The target is an ANR family transcriptional regulator from Pasteurellaceae, possibly just one domain of it: MKTLLRVYLEQADNAAQHEREEKFSIAATKWRSAFHIAPNEKERDWTFACAEYCFKRAIENGQIAIKKTRQLDFQQFMESENA

The starting binder is an antibody Fv, with heavy (HC) and light (LC) chains each numbered sequentially: VH: QVQLQESGPGLVKPSETLSLTCTVSGGSLNIRFDAWGWIRQPPGKGLEWIGSIDHSGSTYYNPSLKSRVTISVDTSKNQFSLKMNSMTAADTAVYYCARIDHRRLSRSLRLYNYRFDYWGQGTLVTVSS VL: QSALTQPPSVSGAPGQRVAISCTGSSANIGDLNFVHWYQQLPRTAPKLLIYGNDKRASGVPDRFSGSQSGTSASLVITGLQPEDEADYFCQSYDDSLDAAVFGTGTKVTVL

The predicted pose of the binder on its target:
Amino acid sequence: MKTLLRVYLEQADNAAQHEREEKFSIAATKWRSAFHIAPNEKERDWTFACAEYCFKRAIENGQIAIKKTRQLDFQQFMESENA
Amino acid sequence: QVQLQESGPGLVKPSETLSLTCTVSGGSLNIRFDAWGWIRQPPGKGLEWIGSIDHSGSTYYNPSLKSRVTISVDTSKNQFSLKMNSMTAADTAVYYCARIDHRRLSRSLRLYNYRFDYWGQGTLVTVSS
Amino acid sequence: QSALTQPPSVSGAPGQRVAISCTGSSANIGDLNFVHWYQQLPRTAPKLLIYGNDKRASGVPDRFSGSQSGTSASLVITGLQPEDEADYFCQSYDDSLDAAVFGTGTKVTVL
Repeated sequence: MKTLLRVYLEQADNAAQHEREEKFSIAATKWRSAFHIAPNEKERDWTFACAEYCFKRAIENGQIAIKKTRQLDFQQFMESENA
Repeated sequence: QVQLQESGPGLVKPSETLSLTCTVSGGSLNIRFDAWGWIRQPPGKGLEWIGSIDHSGSTYYNPSLKSRVTISVDTSKNQFSLKMNSMTAADTAVYYCARIDHRRLSRSLRLYNYRFDYWGQGTLVTVSS
Repeated sequence: QSALTQPPSVSGAPGQRVAISCTGSSANIGDLNFVHWYQQLPRTAPKLLIYGNDKRASGVPDRFSGSQSGTSASLVITGLQPEDEADYFCQSYDDSLDAAVFGTGTKVTVL
């Protein structure tokens, strides 16, 4: 049985691996998932920043289509896992 | 692509200090999610972690070796170094430098992901009179 | 005196399955301690093979797999090939020693 902390660590490590491979769209999704299960405020802030970085890089690399309201797109992206 | 190369003397006299340098190319020592380490392997035997240095300059040493090991970085040359005092014949080994793949984990969590994803070719250091 | 113990050798014919155990303790293998595996071909440096218990490093074929249960880990090679003949090391972090620790190593021989 895995602890909640171990689940977070595996998710964050998986996100970091995709980011290292420049799979930024996938990495942003994984960082978002880690954000929602982060064990404290410091890890939550860290994963939020990582998700934002990867989301921006995915747009720059053409991995995520972007609409004209770009700033709202990231806010919506982070909230979409809460449905 | 990151490449690592060890350099230093292949022969060290007993009681002297070993000094090795690892030159990093195709990457930077300033990257916040990387750390850099030294591992050794006596001929025909297993691997022993010596220590590492992270992006903030913090060092981590194998407790069995800590009293005689110093790891440092020179960012202007993109190099990191190992000094090991009081060498004996038991210290004869191939010495490897390696990148520790921390990814972008916080300091409190990265120790659970200590893994070595790129290695130098290794350099044999013989301790003999 | 290694914190992680492996069998000294295992062997198999081409196409067969071999498994390598890595036995530790609650201080170095468990819920909070990930296990990594390295392949060392003759006269070469180790190469990261498996990380985080069960994730393959880039370029590693899917015939290599890893798992962890209790205080032990396992590396499995299916469809054994002649180029798999090498030394294999597990590695983790030991909370009691406050150190990265390597297993004793296993030589895989392809018959």

The site is mostly helical. The LC meets target Thr3, Leu5, Arg6, Leu9 and Glu10, while the HC reaches a charged surface including Asp13, Arg20 and Glu43. Binder residues carry an HC or LC label; the rest are the target's. Every structure and binding outcome here is computed, not measured.

## Round 1: HC 105 and 109

Here we examine HC Leu105 to Phe with HC Leu109 to Met. Predicted binding is diminished. In the parent sequence, these CDR-H3 leucines rest against Ala12 and against Tyr8 and Glu43, respectively. The variant has no reliable pose, so poorer fit is only a guess.

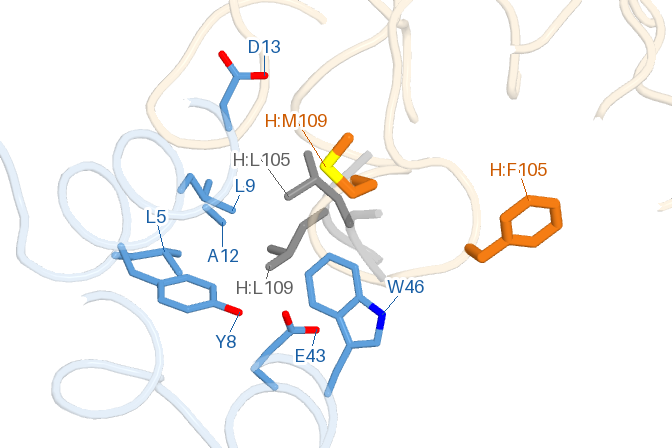
HC Leu105 to Phe and HC Leu109 to Met near Tyr8, Ala12 and Glu43, with old side chains gray, new ones orange and target residues blue. The close-ups each come from a single predicted structure, whose polar contacts are dashed; the text follows the consensus of the predictions, so the two can differ.

## Round 2: HC 34 and LC 51

For HC Asp34 to His with LC Tyr51 to Ala, the predicted effect on binding is a decrease. HC Asp34, in CDR-H1, forms a salt bridge with Arg20, while framework LC Tyr51 only grazes Asp13. The new pose is uncertain, but losing the negative charge is a plausible cost.

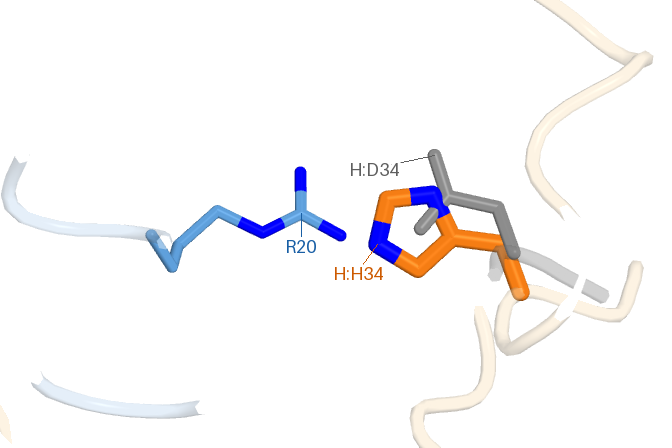
HC Asp34 to His beside Arg20, overlaid on the parent's pose.

## Round 3: LC 31

The LC Asp31 to Tyr variant is compared with the parent sequence. Its predicted binding is worse. This CDR-L1 aspartate sits against Thr3 and makes a backbone hydrogen bond with Arg6. The variant's placement is unclear; a bulky, neutral ring may suit this spot poorly.

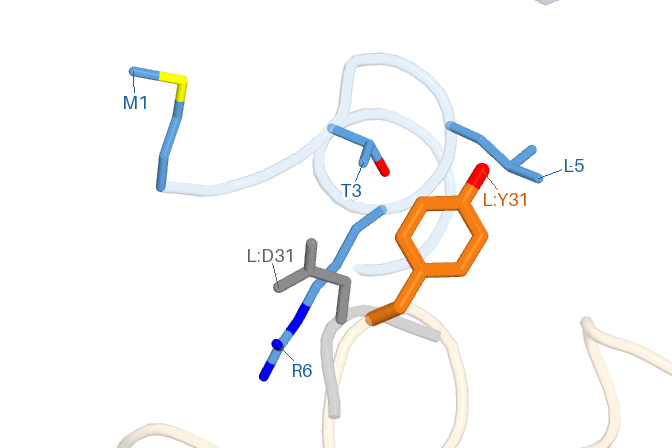
LC Asp31 to Tyr near Thr3 and Arg6, overlaid on the parent's pose.

## Round 4: HC 108 and LC 31

Next come HC Ser108 to Ile and LC Asp31 to Phe. Modelled binding is weakened, and no dependable pose emerges. HC Ser108 only brushes Glu43, so suspicion falls on another ring beside Thr3 and Arg6, though neither change is isolated.

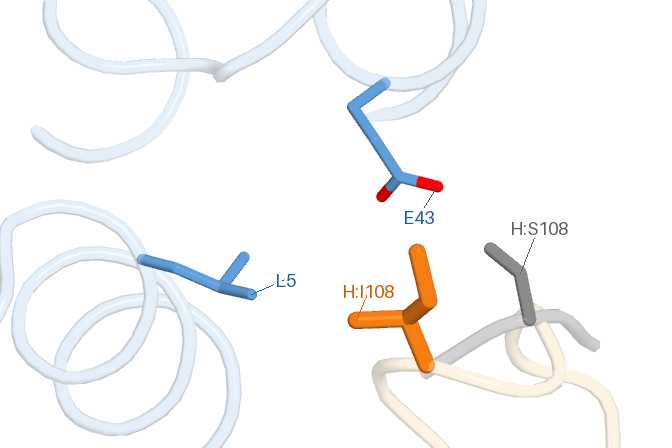
HC Ser108 to Ile near Leu5 and Glu43, overlaid on the parent's pose.

## Round 5: HC 99 and 115

With HC Arg99 to Gln and HC Arg115 to His, expected binding goes down. Within CDR-H3, the first change removes a positive charge close to Arg20, while the second removes a salt bridge partner for Asp13. Any relief from repulsion seems outweighed, but the new contacts are unresolved.

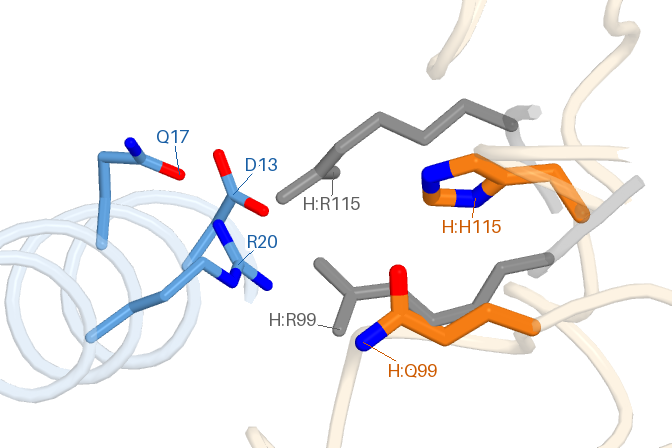
HC Arg99 to Gln and HC Arg115 to His near Asp13, Gln17 and Arg20.

## Round 6: HC 33 and 112, LC 34

A variant with HC Phe33 to Leu, HC Tyr112 to Asp and LC Phe34 to Ser faces the parent sequence. Its predicted binding is about equivalent, and the parent stays.

HC Leu33 lies against Ala16 and Glu19, where the phenylalanine had no steady contact, and HC Arg104 gains a salt bridge with Asp13. LC Ser34 gives up the ring's packing on Arg6, Leu9 and Glu10; like the previously unengaged HC 112, it just skims Arg6. Gains and losses may cancel.

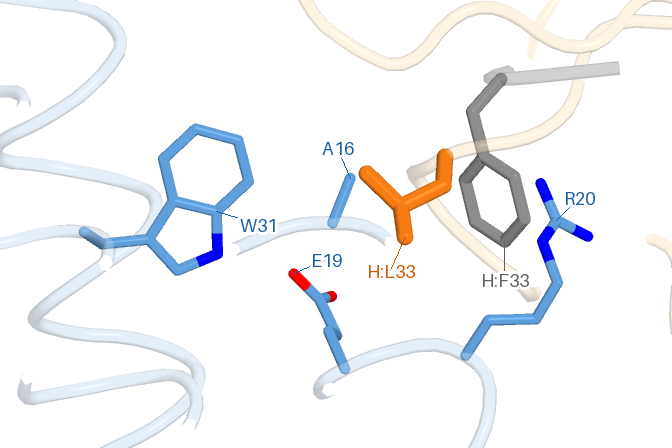
HC Phe33 to Leu among Ala16, Glu19, Arg20 and Trp31.

## Round 7: HC 33, 99 and 106

Here we try HC Phe33 to Met, HC Arg99 to Ala and HC Ser106 to Val. Predicted binding is reduced. Valine lacks a hydroxyl for hydrogen bonding to Glu43, the serine's partner, and alanine offers Arg20 little to lean on. Without a trustworthy pose, the cause stays open.

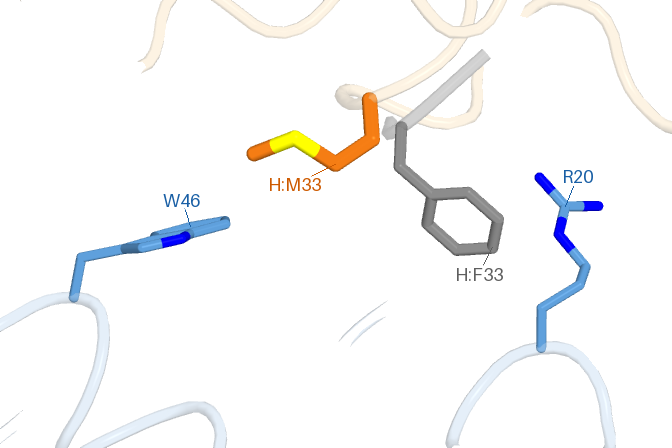
HC Phe33 to Met near Arg20 and Trp46, overlaid on the parent's pose.

## Round 8: HC 104, 105 and 113

For HC Arg104 to Phe, HC Leu105 to Asp and HC Asn113 to His, the computed result is a drop in binding. HC Arg104 and HC Asn113 only skirt Trp46 and Asp13, respectively. Trading the leucine on Ala12 for an acid near Asp13 could be unfavorable, though the variant cannot be placed with confidence.

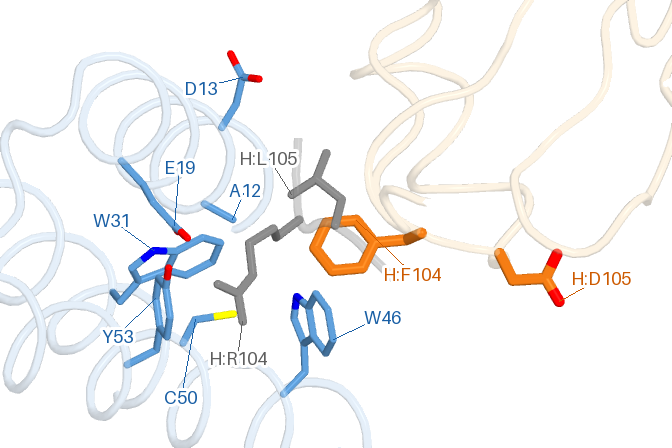
HC Arg104 to Phe and HC Leu105 to Asp near Ala12, Asp13 and Trp46, overlaid on the parent's pose.

## Round 9: HC 109 and LC 31

The variant pairing HC Leu109 to Ser with LC Asp31 to Glu is weighed against the parent sequence. Its predicted binding is better, and both changes carry forward.

The longer LC Glu31 keeps the aspartate's charge and contacts and adds a hydrogen bond to Thr3. HC Ser109 gives up the leucine's packing and only grazes Glu43, while HC Arg103 gains a salt bridge with Asp13. Either change could be responsible.

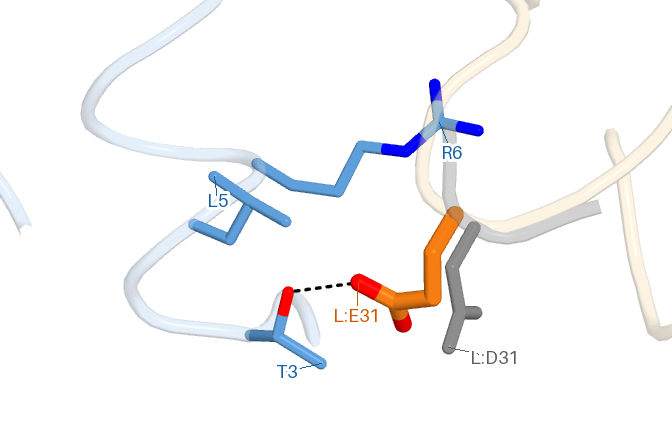
LC Asp31 to Glu near Thr3, Leu5 and Arg6, with the earlier binder overlaid on the variant's pose.

## Round 10: LC 34

Here we examine LC Phe34 to Tyr. Predicted binding is sharply diminished. The CDR-L1 phenylalanine lies against Arg6 and Leu9, and the variant finds no convincing pose. The extra hydroxyl may be hard to accommodate in this particular parent.

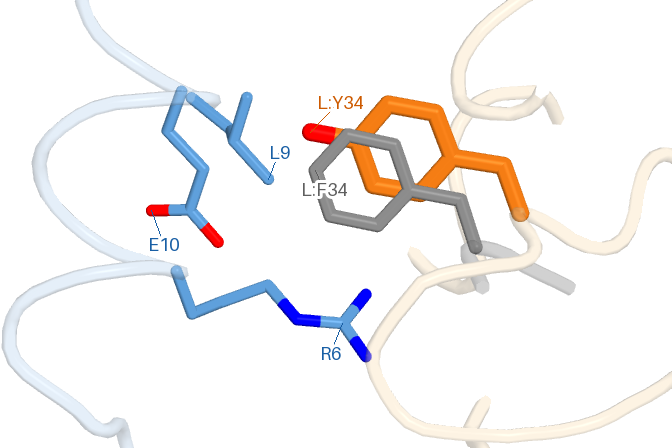
LC Phe34 to Tyr near Arg6, Leu9 and Glu10.

## Round 11: HC 115

For HC Arg115 to Gly, the predicted effect on binding is a decrease. Glycine cannot replace the salt bridge with Asp13, and it may also loosen CDR-H3. Both are inferences, since the resulting pose is unreliable.

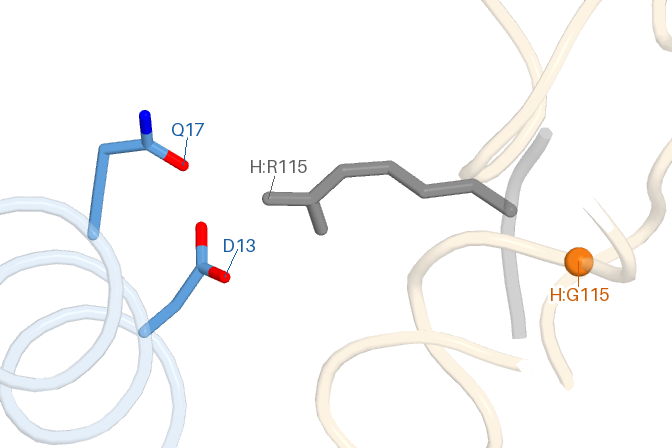
HC Arg115 to Gly near Asp13 and Gln17.

## Round 12: HC 106 and 117

The variant with HC Ser106 to Asp and HC Asp117 to Met meets the parent sequence. Its modelled binding is worse. The serine touches Lys42 and has a backbone hydrogen bond with Glu43; aspartate hardly reaches either, perhaps repelled by Glu43. At the base of CDR-H3, HC Met117 contacts Arg20 but forfeits the salt bridge. HC Arg103 also switches from Asp13 to Glu43.

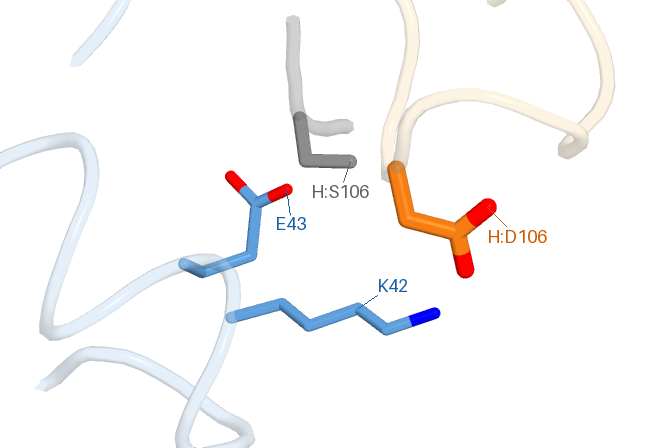
HC Ser106 to Asp near Lys42 and Glu43.

## Round 13: LC 32 and 54

Next are LC Leu32 to Ala and LC Asp54 to Tyr. Predicted binding is probably diminished. Alanine loses most of the leucine's contact with Leu5. In CDR-L2, tyrosine replaces repulsion from Glu10 with a hydrogen bond and packing, but surrenders the salt bridge with Lys2. Neighboring LC Lys55 shifts from Glu10 to Asp13.

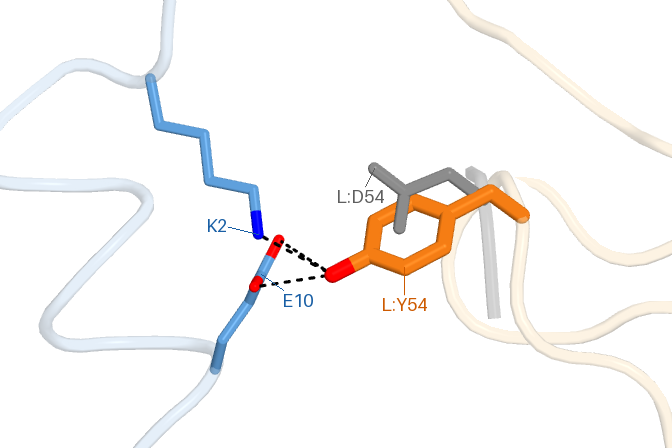
LC Asp54 to Tyr near Lys2 and Glu10.

## Round 14: HC 101, 106 and 107

With HC Asp101 to Phe, HC Ser106 to His and HC Arg107 to Trp, expected binding goes up. All three join the parent sequence.

HC Asp101 paired with Arg20 but sat close to the like-charged Asp13; phenylalanine lies against both and Ala16. HC His106 keeps the serine's contacts and adds Trp46. HC Trp107 leaves the arginine's spot on Trp46 for Asn40, Lys42 and Glu43, with a backbone hydrogen bond to Glu43. HC Tyr112 now hydrogen bonds to Asp13, as HC Arg115 loses its salt bridge there. Broader packing plausibly helps, but no single change can take the credit.

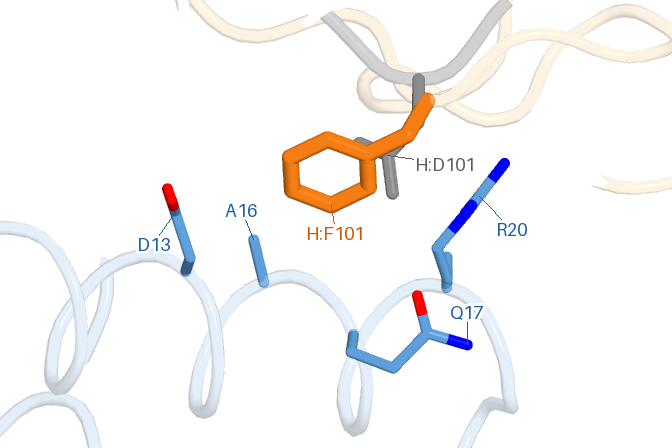
HC Asp101 to Phe among Asp13, Ala16, Gln17 and Arg20.

## Round 15: LC 34

The LC Phe34 to Tyr variant is compared with the current parent sequence. Its predicted binding is about equivalent, so phenylalanine stays. Tyrosine trades packing on Arg6 and Leu9 for glancing contact with Arg6 and Glu10. The contrast with round 10 suggests that the remodelled CDR-H3 makes the design more tolerant here.

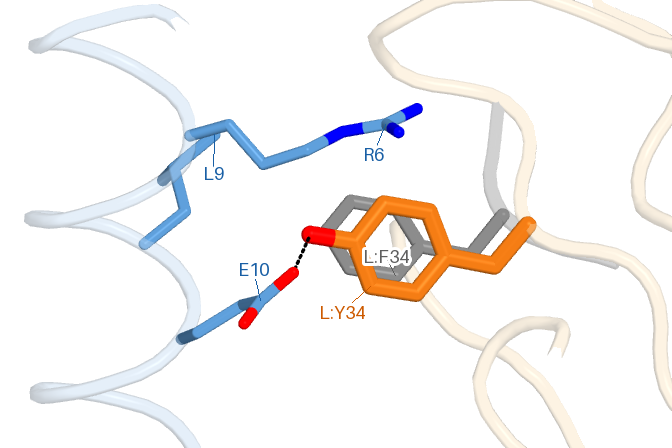
LC Phe34 to Tyr beside Arg6, Leu9 and Glu10.

## Round 16: HC 34 and 103, LC 54

Here we examine HC Asp34 to Phe, HC Arg103 to Asn and LC Asp54 to Tyr. Predicted binding is greatly diminished, with no credible pose. The old residues all form salt bridges: HC Asp34 with Arg20, HC Arg103 with Asp13 and Glu43, and LC Asp54 with Lys2. Neutralizing them together likely removes too much charge pairing.

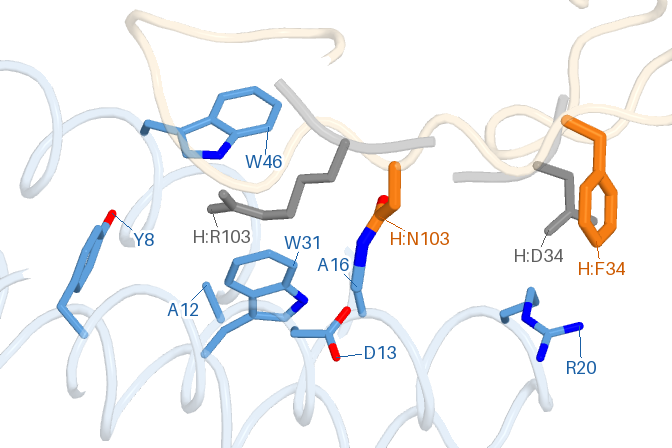
HC Asp34 to Phe and HC Arg103 to Asn near Asp13, Ala16 and Arg20.

## Round 17: HC 113

For HC Asn113 to Tyr, the predicted effect on binding is an increase, and the change is kept. Both side chains lie against Asp13, but tyrosine loses the asparagine's hydrogen bond, and the HC Ile100 backbone bond to Arg20 goes too. These contacts do not explain the gain.

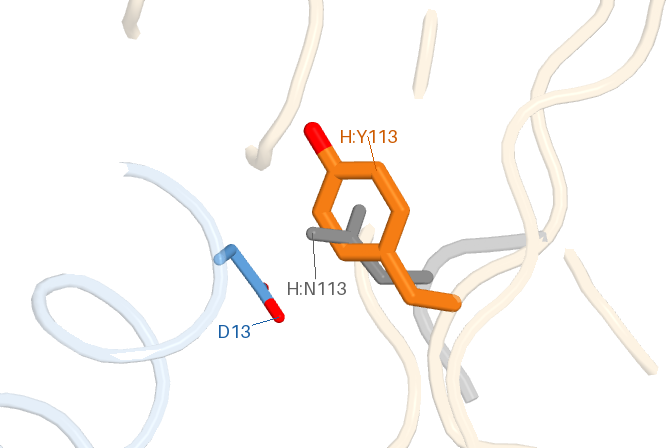
HC Asn113 to Tyr beside Asp13.

## Round 18: HC 113

The HC Tyr113 to Ser variant is set against the parent sequence. Its predicted binding is about equivalent, so tyrosine stays. Serine swaps packing on Asp13 for a hydrogen bond, the HC Ile100 bond returns, and HC Arg103 moves from Asp13 to Glu43. A ring is apparently not essential here.

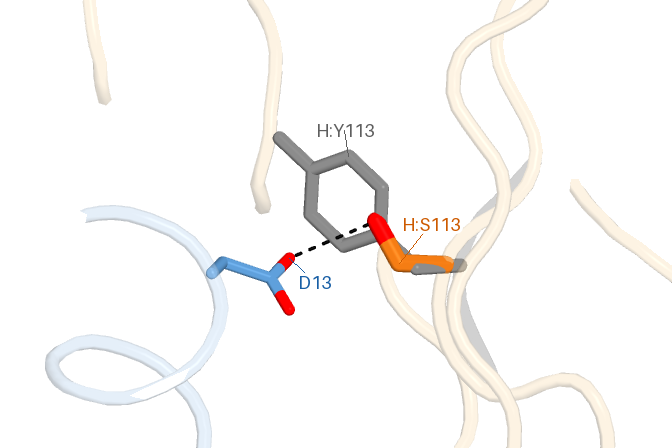
HC Tyr113 to Ser beside Asp13.

## What the target wants

The best design is the one from round 17: VH: QVQLQESGPGLVKPSETLSLTCTVSGGSLNIRFDAWGWIRQPPGKGLEWIGSIDHSGSTYYNPSLKSRVTISVDTSKNQFSLKMNSMTAADTAVYYCARIFHRRLHWSSRLYYYRFDYWGQGTLVTVSS VL: QSALTQPPSVSGAPGQRVAISCTGSSANIGELNFVHWYQQLPRTAPKLLIYGNDKRASGVPDRFSGSQSGTSASLVITGLQPEDEADYFCQSYDDSLDAAVFGTGTKVTVL

It carries HC Phe101, His106, Trp107, Ser109 and Tyr113, plus LC Glu31. Its predicted binding is far better than at the start, with moderate confidence in the modelled interface.

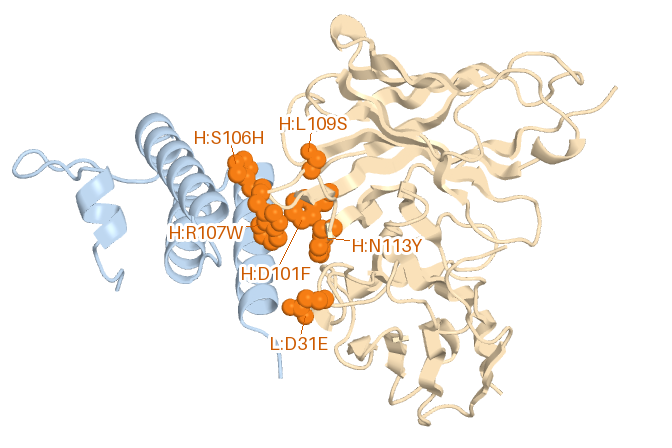
The final complex, target pale blue and binder pale orange, with side chains that differ from the start as orange spheres.

The predictions favor paired charges alongside broad ring contacts. Arg20 is met by acids at HC 34 and 117, Asp13 by HC Arg103 and Tyr112, and Lys2 and Glu10 by LC Asp54 and Lys55. HC Phe101 covers Ala16 and Arg20, while HC His106 and Trp107 engage Lys42, Glu43 and Trp46, a trio supported only as a group. HC Phe33 ends up against Ala16, Glu19, Trp31 and Trp46, and HC 113 accepts either tyrosine or serine.

On the LC side, the models favor glutamate at 31 beside Thr3 and Arg6, with leucine at 32 on Leu5 and phenylalanine at 34 on Leu9 as the safer choices. They argue against rings at LC 31 and glycine at HC 115. On evidence from combined changes only, they also discourage stripping the acids that face Arg20 or adding acids at HC 105 and 106.